The binder covers a largely hydrophobic stretch of β-strands, together with neighbouring loops, on a DUF3996 domain-containing protein from Bacteroidia. It is a 92-residue minibinder that lays two helices against this surface.

Target sequence: MKKSIVLLTLMFFFSGIAMAQYDYAIGLRSGGTSGITLKKNYGPSAIEGIIGFWHDGFSLTALWEKNKMAFNEPGLNWIYGVGGHVAVYGDDFDGRGGPAWYDHPHEIGDGDLGLGIDGIFGLEYKIPDVPIAFGIDFKPYLEIMTEGAVLFSIDPGIGIKVAF

Starting binder: SKEIEEVKKQIKDLKDFLSIVEKAQIILLKAFKKQLEKIKKEYPKSKNYEKMIKYTKRNYSLQNANLTILKIIVIPLIAKSEAKLKELEEAQ

Here is the predicted structure of the unmutated complex.
């Protein structure tokens, strides 16, 4: 009975996107910026937000994106865009899910803040008949931190989203 | 026919993209080796030496995995599209 109620609830929430489009999605990203992602589509455009986590820190990213059918393959879209992020670093910080290039080595932590600009480029596949989308992307960013350090990363990622 | 030309364009676009990904993997490997050499040459006695090596290797692995996944997506699409082209040309 509980399984059937959960299944019916999921089917209800996702039935409105059987038109091969979705308005909203929530999901997970794993990669250079790992965490929770939220995406809202409107026409060919989208806004995506990412709450990223690493040891003793987090980031908030906002991206303005375009979707375009890739390779004339239904359900497969190029995703590309630009955005920005803020980052907060704690005292025990030991890396952002992967090493980034630094202009000059210095100690990061102790309440450091970062402000960055981001691009994104990738592919997203929305499965027909179910409200699941898979994504793969690169989210290159350049970040300036409070003591003047500069970070660069390509920020590779993969993701899964539930669309509604 | 129009359908044959569309499939030919799809195949060309897929193959061009695969070539770009393969070139990117070569560039990534060269950049990774250069970064490792830089760490070994400039920071061999740093107390963070092992962390710097570890993070450099992990970043390479993550980037290369994404590039490899792009190939895993594209190669079957090329095969599917080539089979469709052959089918369409034989029906002509």
């Amino acid at each position: 009975m509980k399984k059937s109620i959960v299944l019916l609830t999921l089917m209800f929430f996702f039935s409105g996107i059987a038109m091969a489009q979705y308005d909203y999605a929530i999901g997970l990203r794993s990669g250079g910026t790992s965490g929770i992602t939220l995406k809202k589509n409107y026409g060919p455009s989208a806004i995506e937000g990412i709450i990223g986590f690493w040891h003793d820190g987090f980031s908030l990213t906002a991206l303005w994106e375009k979707n375009k059918m890739a390779f004339n393959e239904p359900g497969l879209n190029w995703i590309y865009g630009v955005g920005g992020h803020v980052a907060v670093y704690g005292d025990d910080f030991d890396g952002r899910g992967g090493p980034a290039w630094y202009d000059h080595p210095h100690e990061i932590g102790d309440g450091d803040l970062g402000l960055g600009i981001d691009g994104i480029f990738g592919l997203e596949y929305k499965i027909p008949d179910v409200p699941i989308a898979f994504g793969i992307d690169f989210k290159p960013y350049l970040e300036i931190m409070t003591e003047g350090a500069v970070l660069f990363s390509i920020d590779p990622g993969i993701g899964i989203k539930v669309a509604f | 026919s129009k359908e044959i030309e569309e499939v030919k364009k799809q195949i060309k676009d897929l193959k061009d993209f695969l070539s770009i990904v393969e070139k990117a993997q070569i560039i990534l490997l060269k950049a990774f080796k250069k970064q490792l050499e830089k760490i070994k040459k400039e920071y061999p006695k740093s107390k963070n030496y092992e962390k710097m090596i570890k993070y450099t290797k992990r970043n390479y692995s993550l980037q290369n995995a994404n590039l490899t996944i792009l190939k895993i997506i594209v190669i079957p699409l090329i095969a599917k599209s080539e089979a469709k082209l052959k089918e369409l040309e034989e029906a002509q």

All structures here are computed, and every statement about binding is a prediction drawn from a modelled interface, not a measurement. Each variant is built on and compared with the template, meaning the best design so far.

## Variant 1: Q10L

Binder Q10, in helix 1, rests against target F71 and hydrogen-bonds to its backbone and to target E73. In the model, the Q10L variant looks like a far worse binder than the template. It has no reliable placement on the target. Leucine is similar in size but has no side-chain hydrogen bonds to offer, so the glutamine amide probably helps anchor this end of the binder.

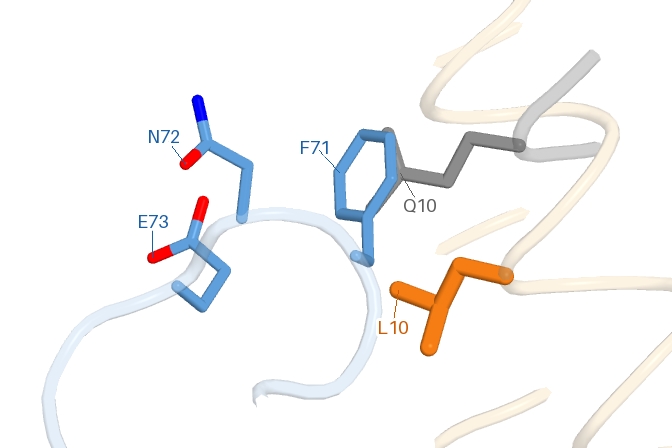
Q10L beside target F71, N72 and E73, with the old side chain in gray, the new one in orange and target residues in blue. In every panel, a dashed line is a polar contact in that particular model; some don't hold up in repeat predictions, and the text doesn't count them.

## Variant 2: I69L/L77R

In binder helix 2, I69 contacts target I136 and L77 lies against target E73. With I69L/L77R applied, predicted binding is greatly reduced. The model finds no convincing complex. Arginine near a glutamate might seem attractive, but any such benefit fails to show, and this variant alone cannot say which replacement is responsible.

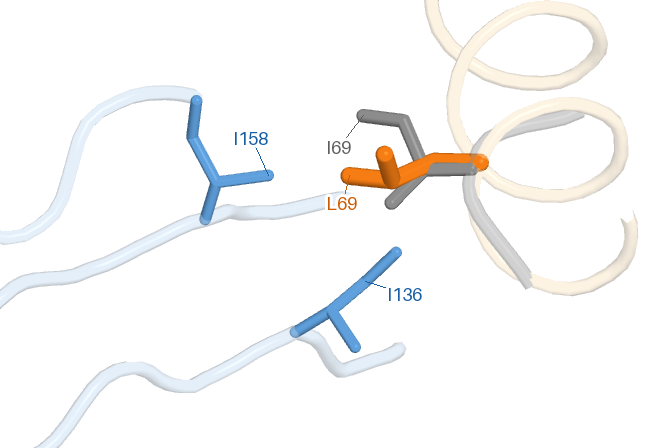
I69L, overlaid on the earlier pose, with target I136 and I158.

## Variant 3: F17K/Q63N

Binder F17, in helix 1, nestles against target F71 and W78, while Q63, in helix 2, meets target I154 and P156. Our model suggests that F17K/Q63N severely hinders recognition of the target. No dependable pose emerges. Putting a charge between aromatic rings and shortening a side chain that reaches nonpolar residues could each be costly.

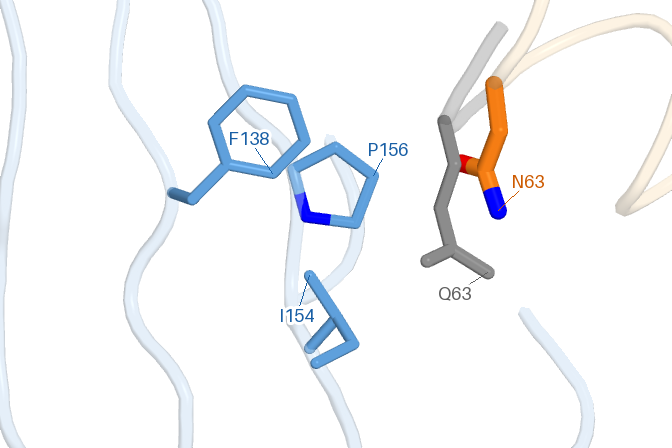
Q63N, overlaid on the earlier pose, with target F138, I154 and P156.

## Variant 4: N59H

Binder N59, in helix 2, sits against target P99. The N59H variant's predicted grip on the target is tighter than before. The histidine only grazes target W101, S153 and I154, and two contacts disappear: the hydrogen bond from binder Q10 to target E73, and binder Y43 against target P105. A ring may suit this partly aromatic neighbourhood, but the contacts do not explain the gain. N59H enters the template.

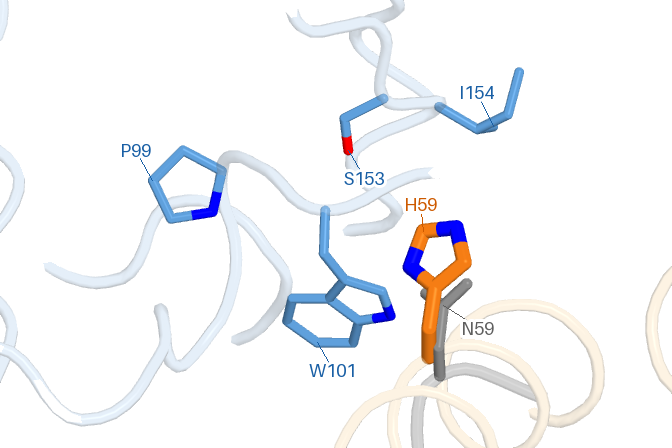
N59H among target P99, W101, S153 and I154.

## Variant 5: K47F/N66M

Binder K47, in the loop between the helices, just brushes target E107. Binder N66, in helix 2, fits against target I136, F138 and P156 and hydrogen-bonds to the backbone of target D137 and G157. Our model estimates that K47F/N66M sharply diminishes binding. The binder's position becomes uncertain. N66M is the likelier cause, since methionine cannot replace the amide's backbone bonds, though it is not tested alone.

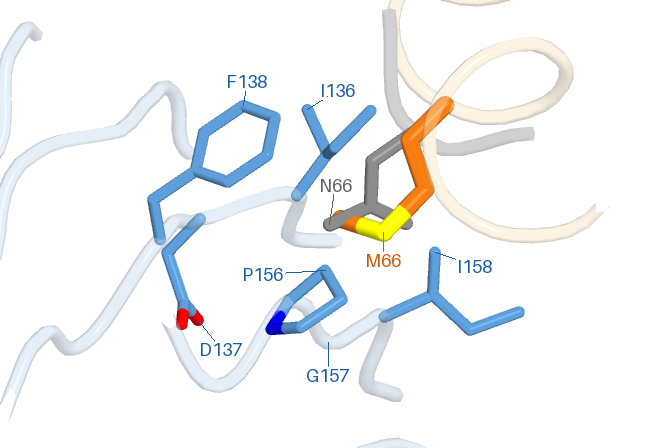
N66M with target I136, D137, F138, P156, G157 and I158.

## Variant 6: N48Y/I69L

Binder N48, in the loop, has no lasting contact with the target, and I69 touches target I136. The affinity prediction for N48Y/I69L is an improvement over the template. Y48 now lies against target P105, L69 keeps the contact with target I136, and binder I73 joins it there. Aromatic rings pair well with proline, which may help, but the credit cannot be divided. Both replacements are carried forward. That L69 is tolerated here casts suspicion on L77R in variant 2.

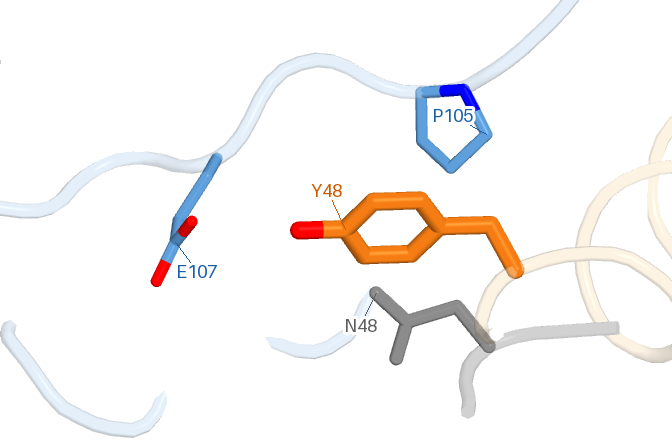
N48Y near target P105 and E107.

## Variant 7: D13N

Binder D13, in helix 1, leans on target F71. The D13N variant looks like a much worse binder than the template in the model, which cannot place it with confidence. The replacement removes a charge while keeping nearly the same shape, and the contact with F71 does not account for so large an effect.

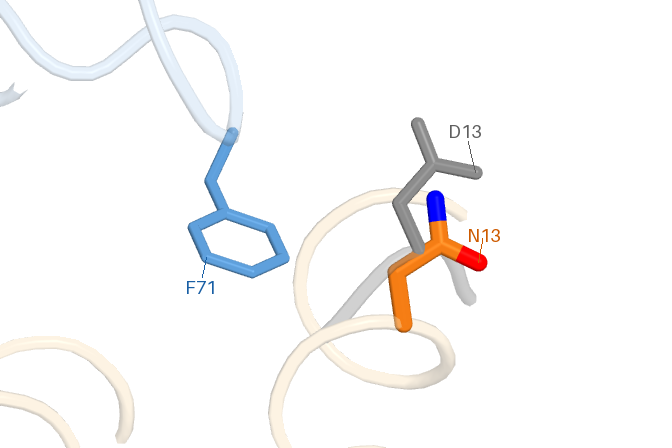
D13N next to target F71.

## Variant 8: L62N

Binder L62, in helix 2, lightly touches target G31, G32 and P156. With L62N applied, binding is expected to be strongly reduced. No trustworthy pose remains. Leucine may shield this small nonpolar patch or support the binder's own helix, and asparagine is poorly suited to either role.

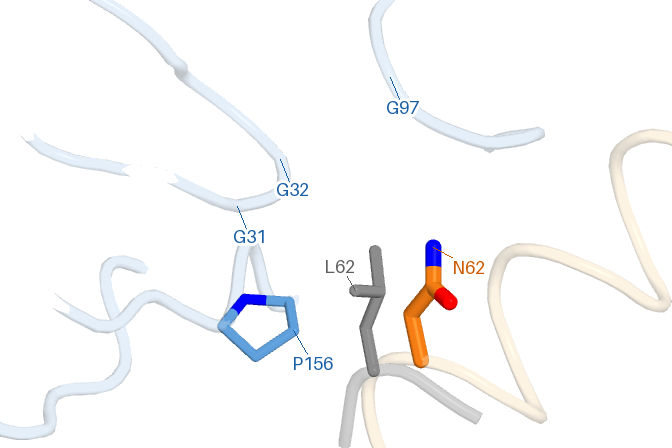
L62N with target G31, G32, G97 and P156.

## Variant 9: L67I/L77I

In binder helix 2, L67 presses on target F138 and L77 on target E73. Our model suggests that L67I/L77I hinders recognition of the target. I77 keeps its contact and binder L62 settles against target G31, but I67 hardly reaches target F138. Isoleucine branches closer to the backbone, so it may fill this space less well and also strain the helices' fit. Neither replacement is isolated.

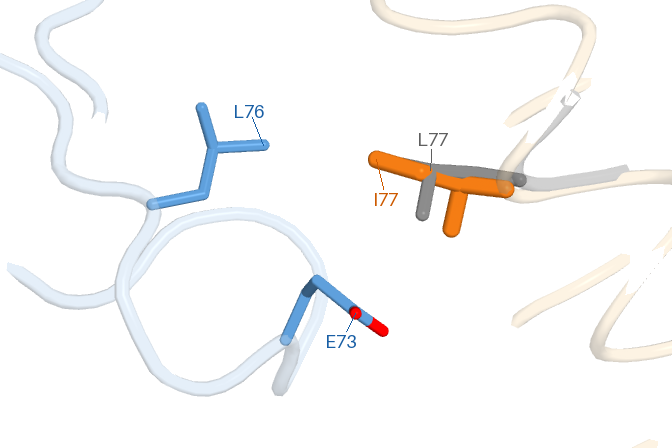
L77I with target E73 and L76, the old binder overlaid on the new pose.

## Variant 10: R58S

Binder R58, in helix 2, only skims target R96 and G97 in the template. The R58S variant's modelled grip is far looser than before. Serine makes no persistent contact. Binder K51 now meets target D94, but binder Y55 loses its hydrogen bond to the backbone of target G95, binder H59 leaves target G98, and binder I73 leaves target I136. Such scattered losses suggest that arginine helps seat or stabilize the helix.

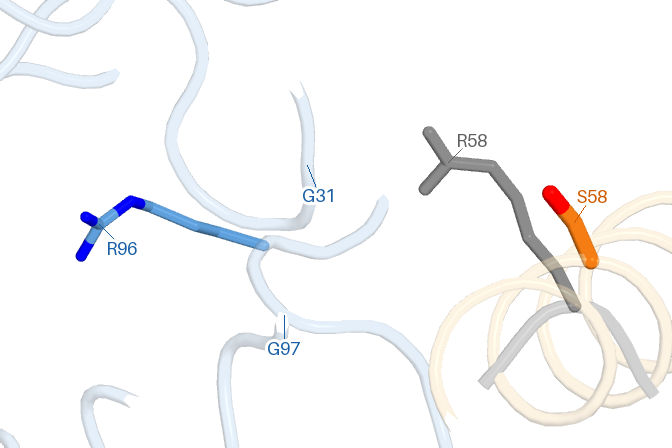
R58S near target G31, R96 and G97.

## Variant 11: Y55D/Q63L

Binder Y55, in helix 2, lies against target D94 and G95 and hydrogen-bonds to their backbone. Binder Q63 contacts target I154 and P156. Our model estimates that Y55D/Q63L boosts binding. D55 has no regular partner on the target, whereas L63 keeps both earlier contacts and adds target F138, which binder L70 now reaches too. Better hydrophobic packing on the strands plausibly outweighs the lost loop contacts, although the replacements are not tested separately. Both join the template.

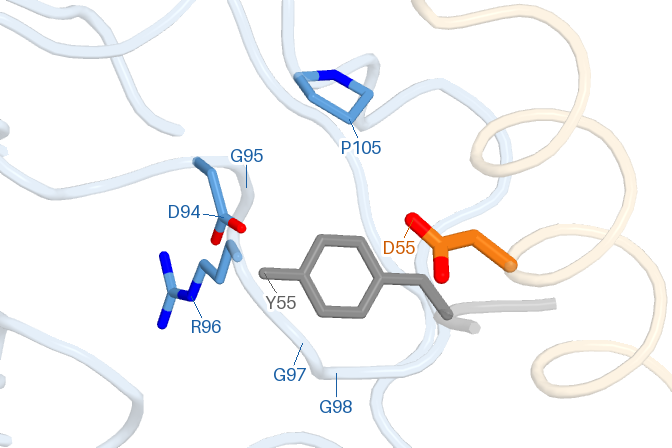
Y55D with the target segment from D94 to G98 and target P105.

## Variant 12: F17H

Binder F17 rests against target F71 and W78. The affinity prediction for F17H is a decline from the template. Histidine still touches both rings. Binder I73 gains target L123, and binder V74 and L77 gain target F71, while binder N66 slips off target I136. The smaller, more polar ring is probably a poorer match for this aromatic pair, consistent with the result for lysine in variant 3.

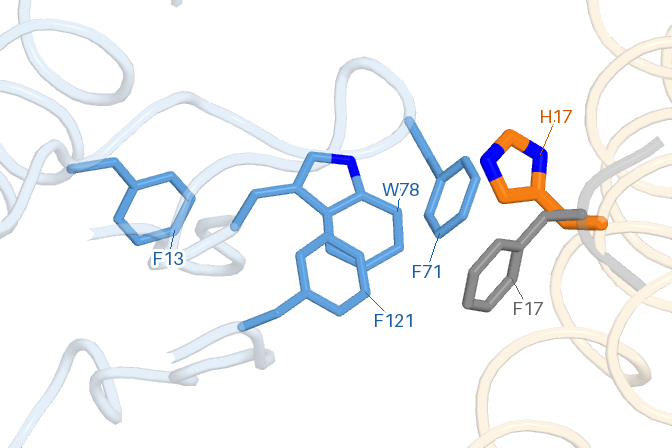
F17H with target F13, F71, W78 and F121.

## Variant 13: L14F/L63D

Binder L14, in helix 1, touches target F71, and L63 covers target F138, I154 and P156. The L14F/L63D variant looks like a far worse binder than the template in the model. The pose shifts, with F14 still on target F71 and D63 against target P99 and P156. Binder F17 trades target F71 for F121, and binder I20 and V21 reach target F138. Binder N66 loses target I136 and its hydrogen bond to the backbone of target D137. A carboxylate on this nonpolar patch is a likely cause, though the bulkier F14 may contribute.

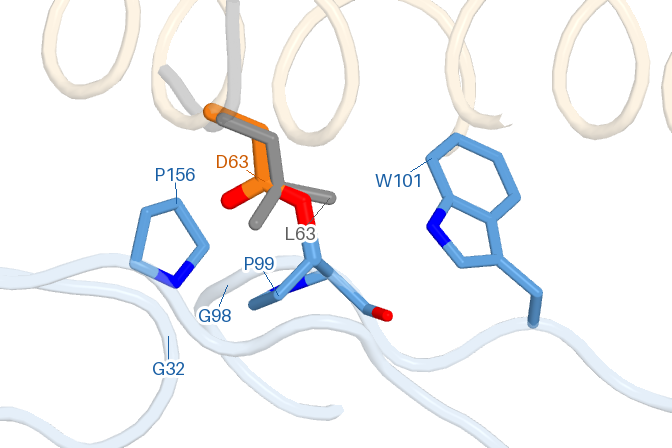
L63D with target G32, G98, P99, W101 and P156, the old binder overlaid on the new pose.

## Variant 14: M52L/L62N

In binder helix 2, M52 makes glancing contact with target P105, as L62 does with target P156. With M52L/L62N applied, predicted binding is heavily reduced. The model cannot settle on a complex. L62N had the same effect alone on an earlier template, so it may suffice as an explanation, leaving the effect of M52L unknown.

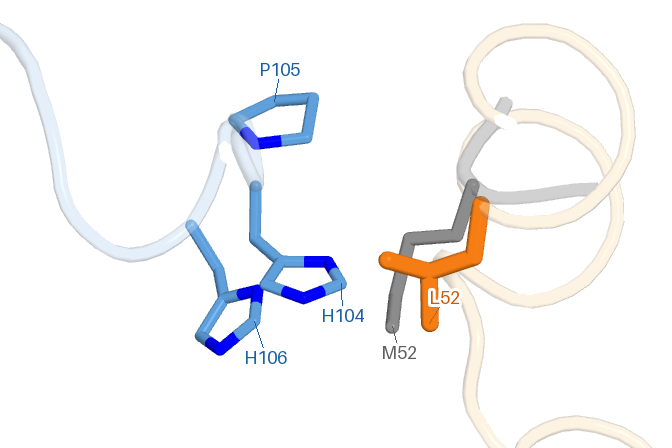
M52L, overlaid on the earlier pose, with target H104, P105 and H106.

## Variant 15: A65L

Binder A65, in helix 2, has no consistent contact with the target. Our model suggests that A65L has little effect on recognition. Leucine finds no partner either, so the extra bulk presumably stays clear of the interface. The template keeps alanine.

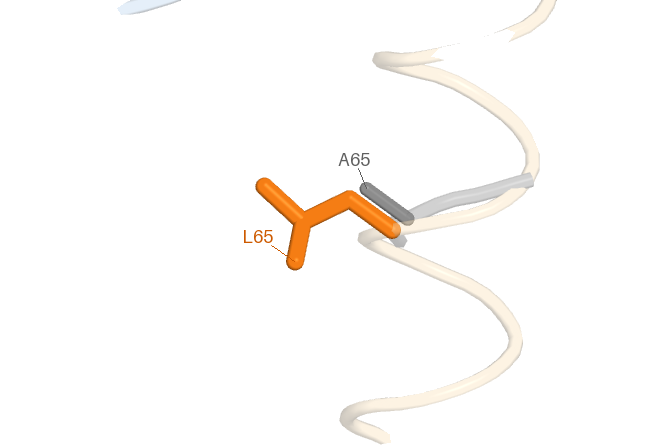
A65L, with no target residue close enough to be drawn.

## Variant 16: I27D

Binder I27, in helix 1, also lacks a stable target contact. The I27D variant's predicted grip is about as tight as before. Aspartate likewise stays out of the interface, which probably explains why the charge is tolerated. The template is unchanged.

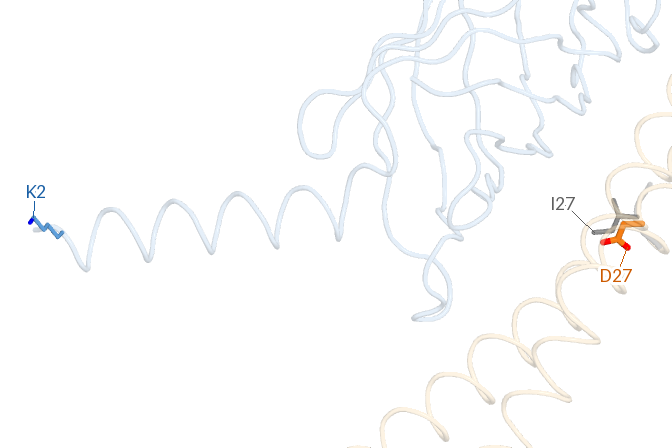
I27D with target K2.

## The resulting design

The best design is variant 11, which carries N48Y/Y55D/N59H/Q63L/I69L. It is predicted to bind far better than the starting binder, and its interface is modelled with confidence.

Final binder: SKEIEEVKKQIKDLKDFLSIVEKAQIILLKAFKKQLEKIKKEYPKSKYYEKMIKDTKRHYSLLNANLTLLKIIVIPLIAKSEAKLKELEEAQ

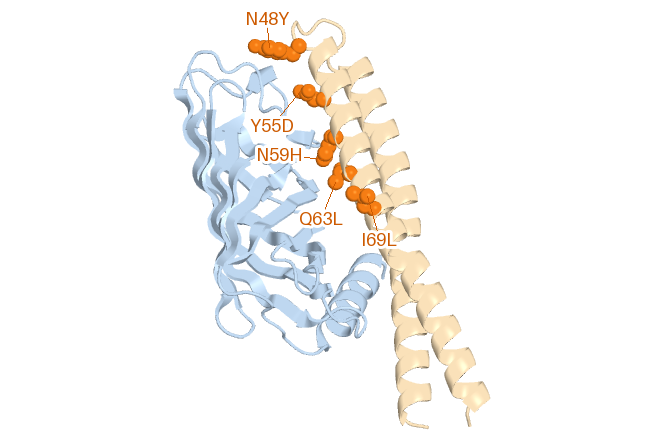
The whole final complex, with the target in pale blue, the binder in pale orange and the side chains that differ from the start as orange spheres.

## What the predictions favor

On the target's strands, the predictions favor nonpolar side chains around a polar anchor. Binder L63, L67, L69, L70 and I73 together cover target L123, I136, F138, I154 and P156, while binder N66 hydrogen-bonds to the backbone of target D137 and G157.

At target F71 and W78, they favor phenylalanine at binder position 17, supported by D13, L14 and the backbone hydrogen bond from Q10. Nearby, binder L77 and the salt bridge from binder K80 engage target E73. Rings appear to suit the target's prolines, with binder H59 on target P99 and A100, and binder Y48 on target P105 and H106. Binder L28, A31 and Q35 also meet target W101. Tyrosine at binder position 55 seems dispensable, at least alongside L63, and positions 27 and 65 tolerate the replacements tried.

The predictions argue against swapping the amides of binder Q10 or N66 for hydrophobic groups, making position 17 polar, or putting a charge at 63 or 77, although the evidence at 63, 66 and 77 comes from paired replacements. They also favor keeping binder D13, R58 and L62, whose modest contacts understate the predicted cost of replacing them.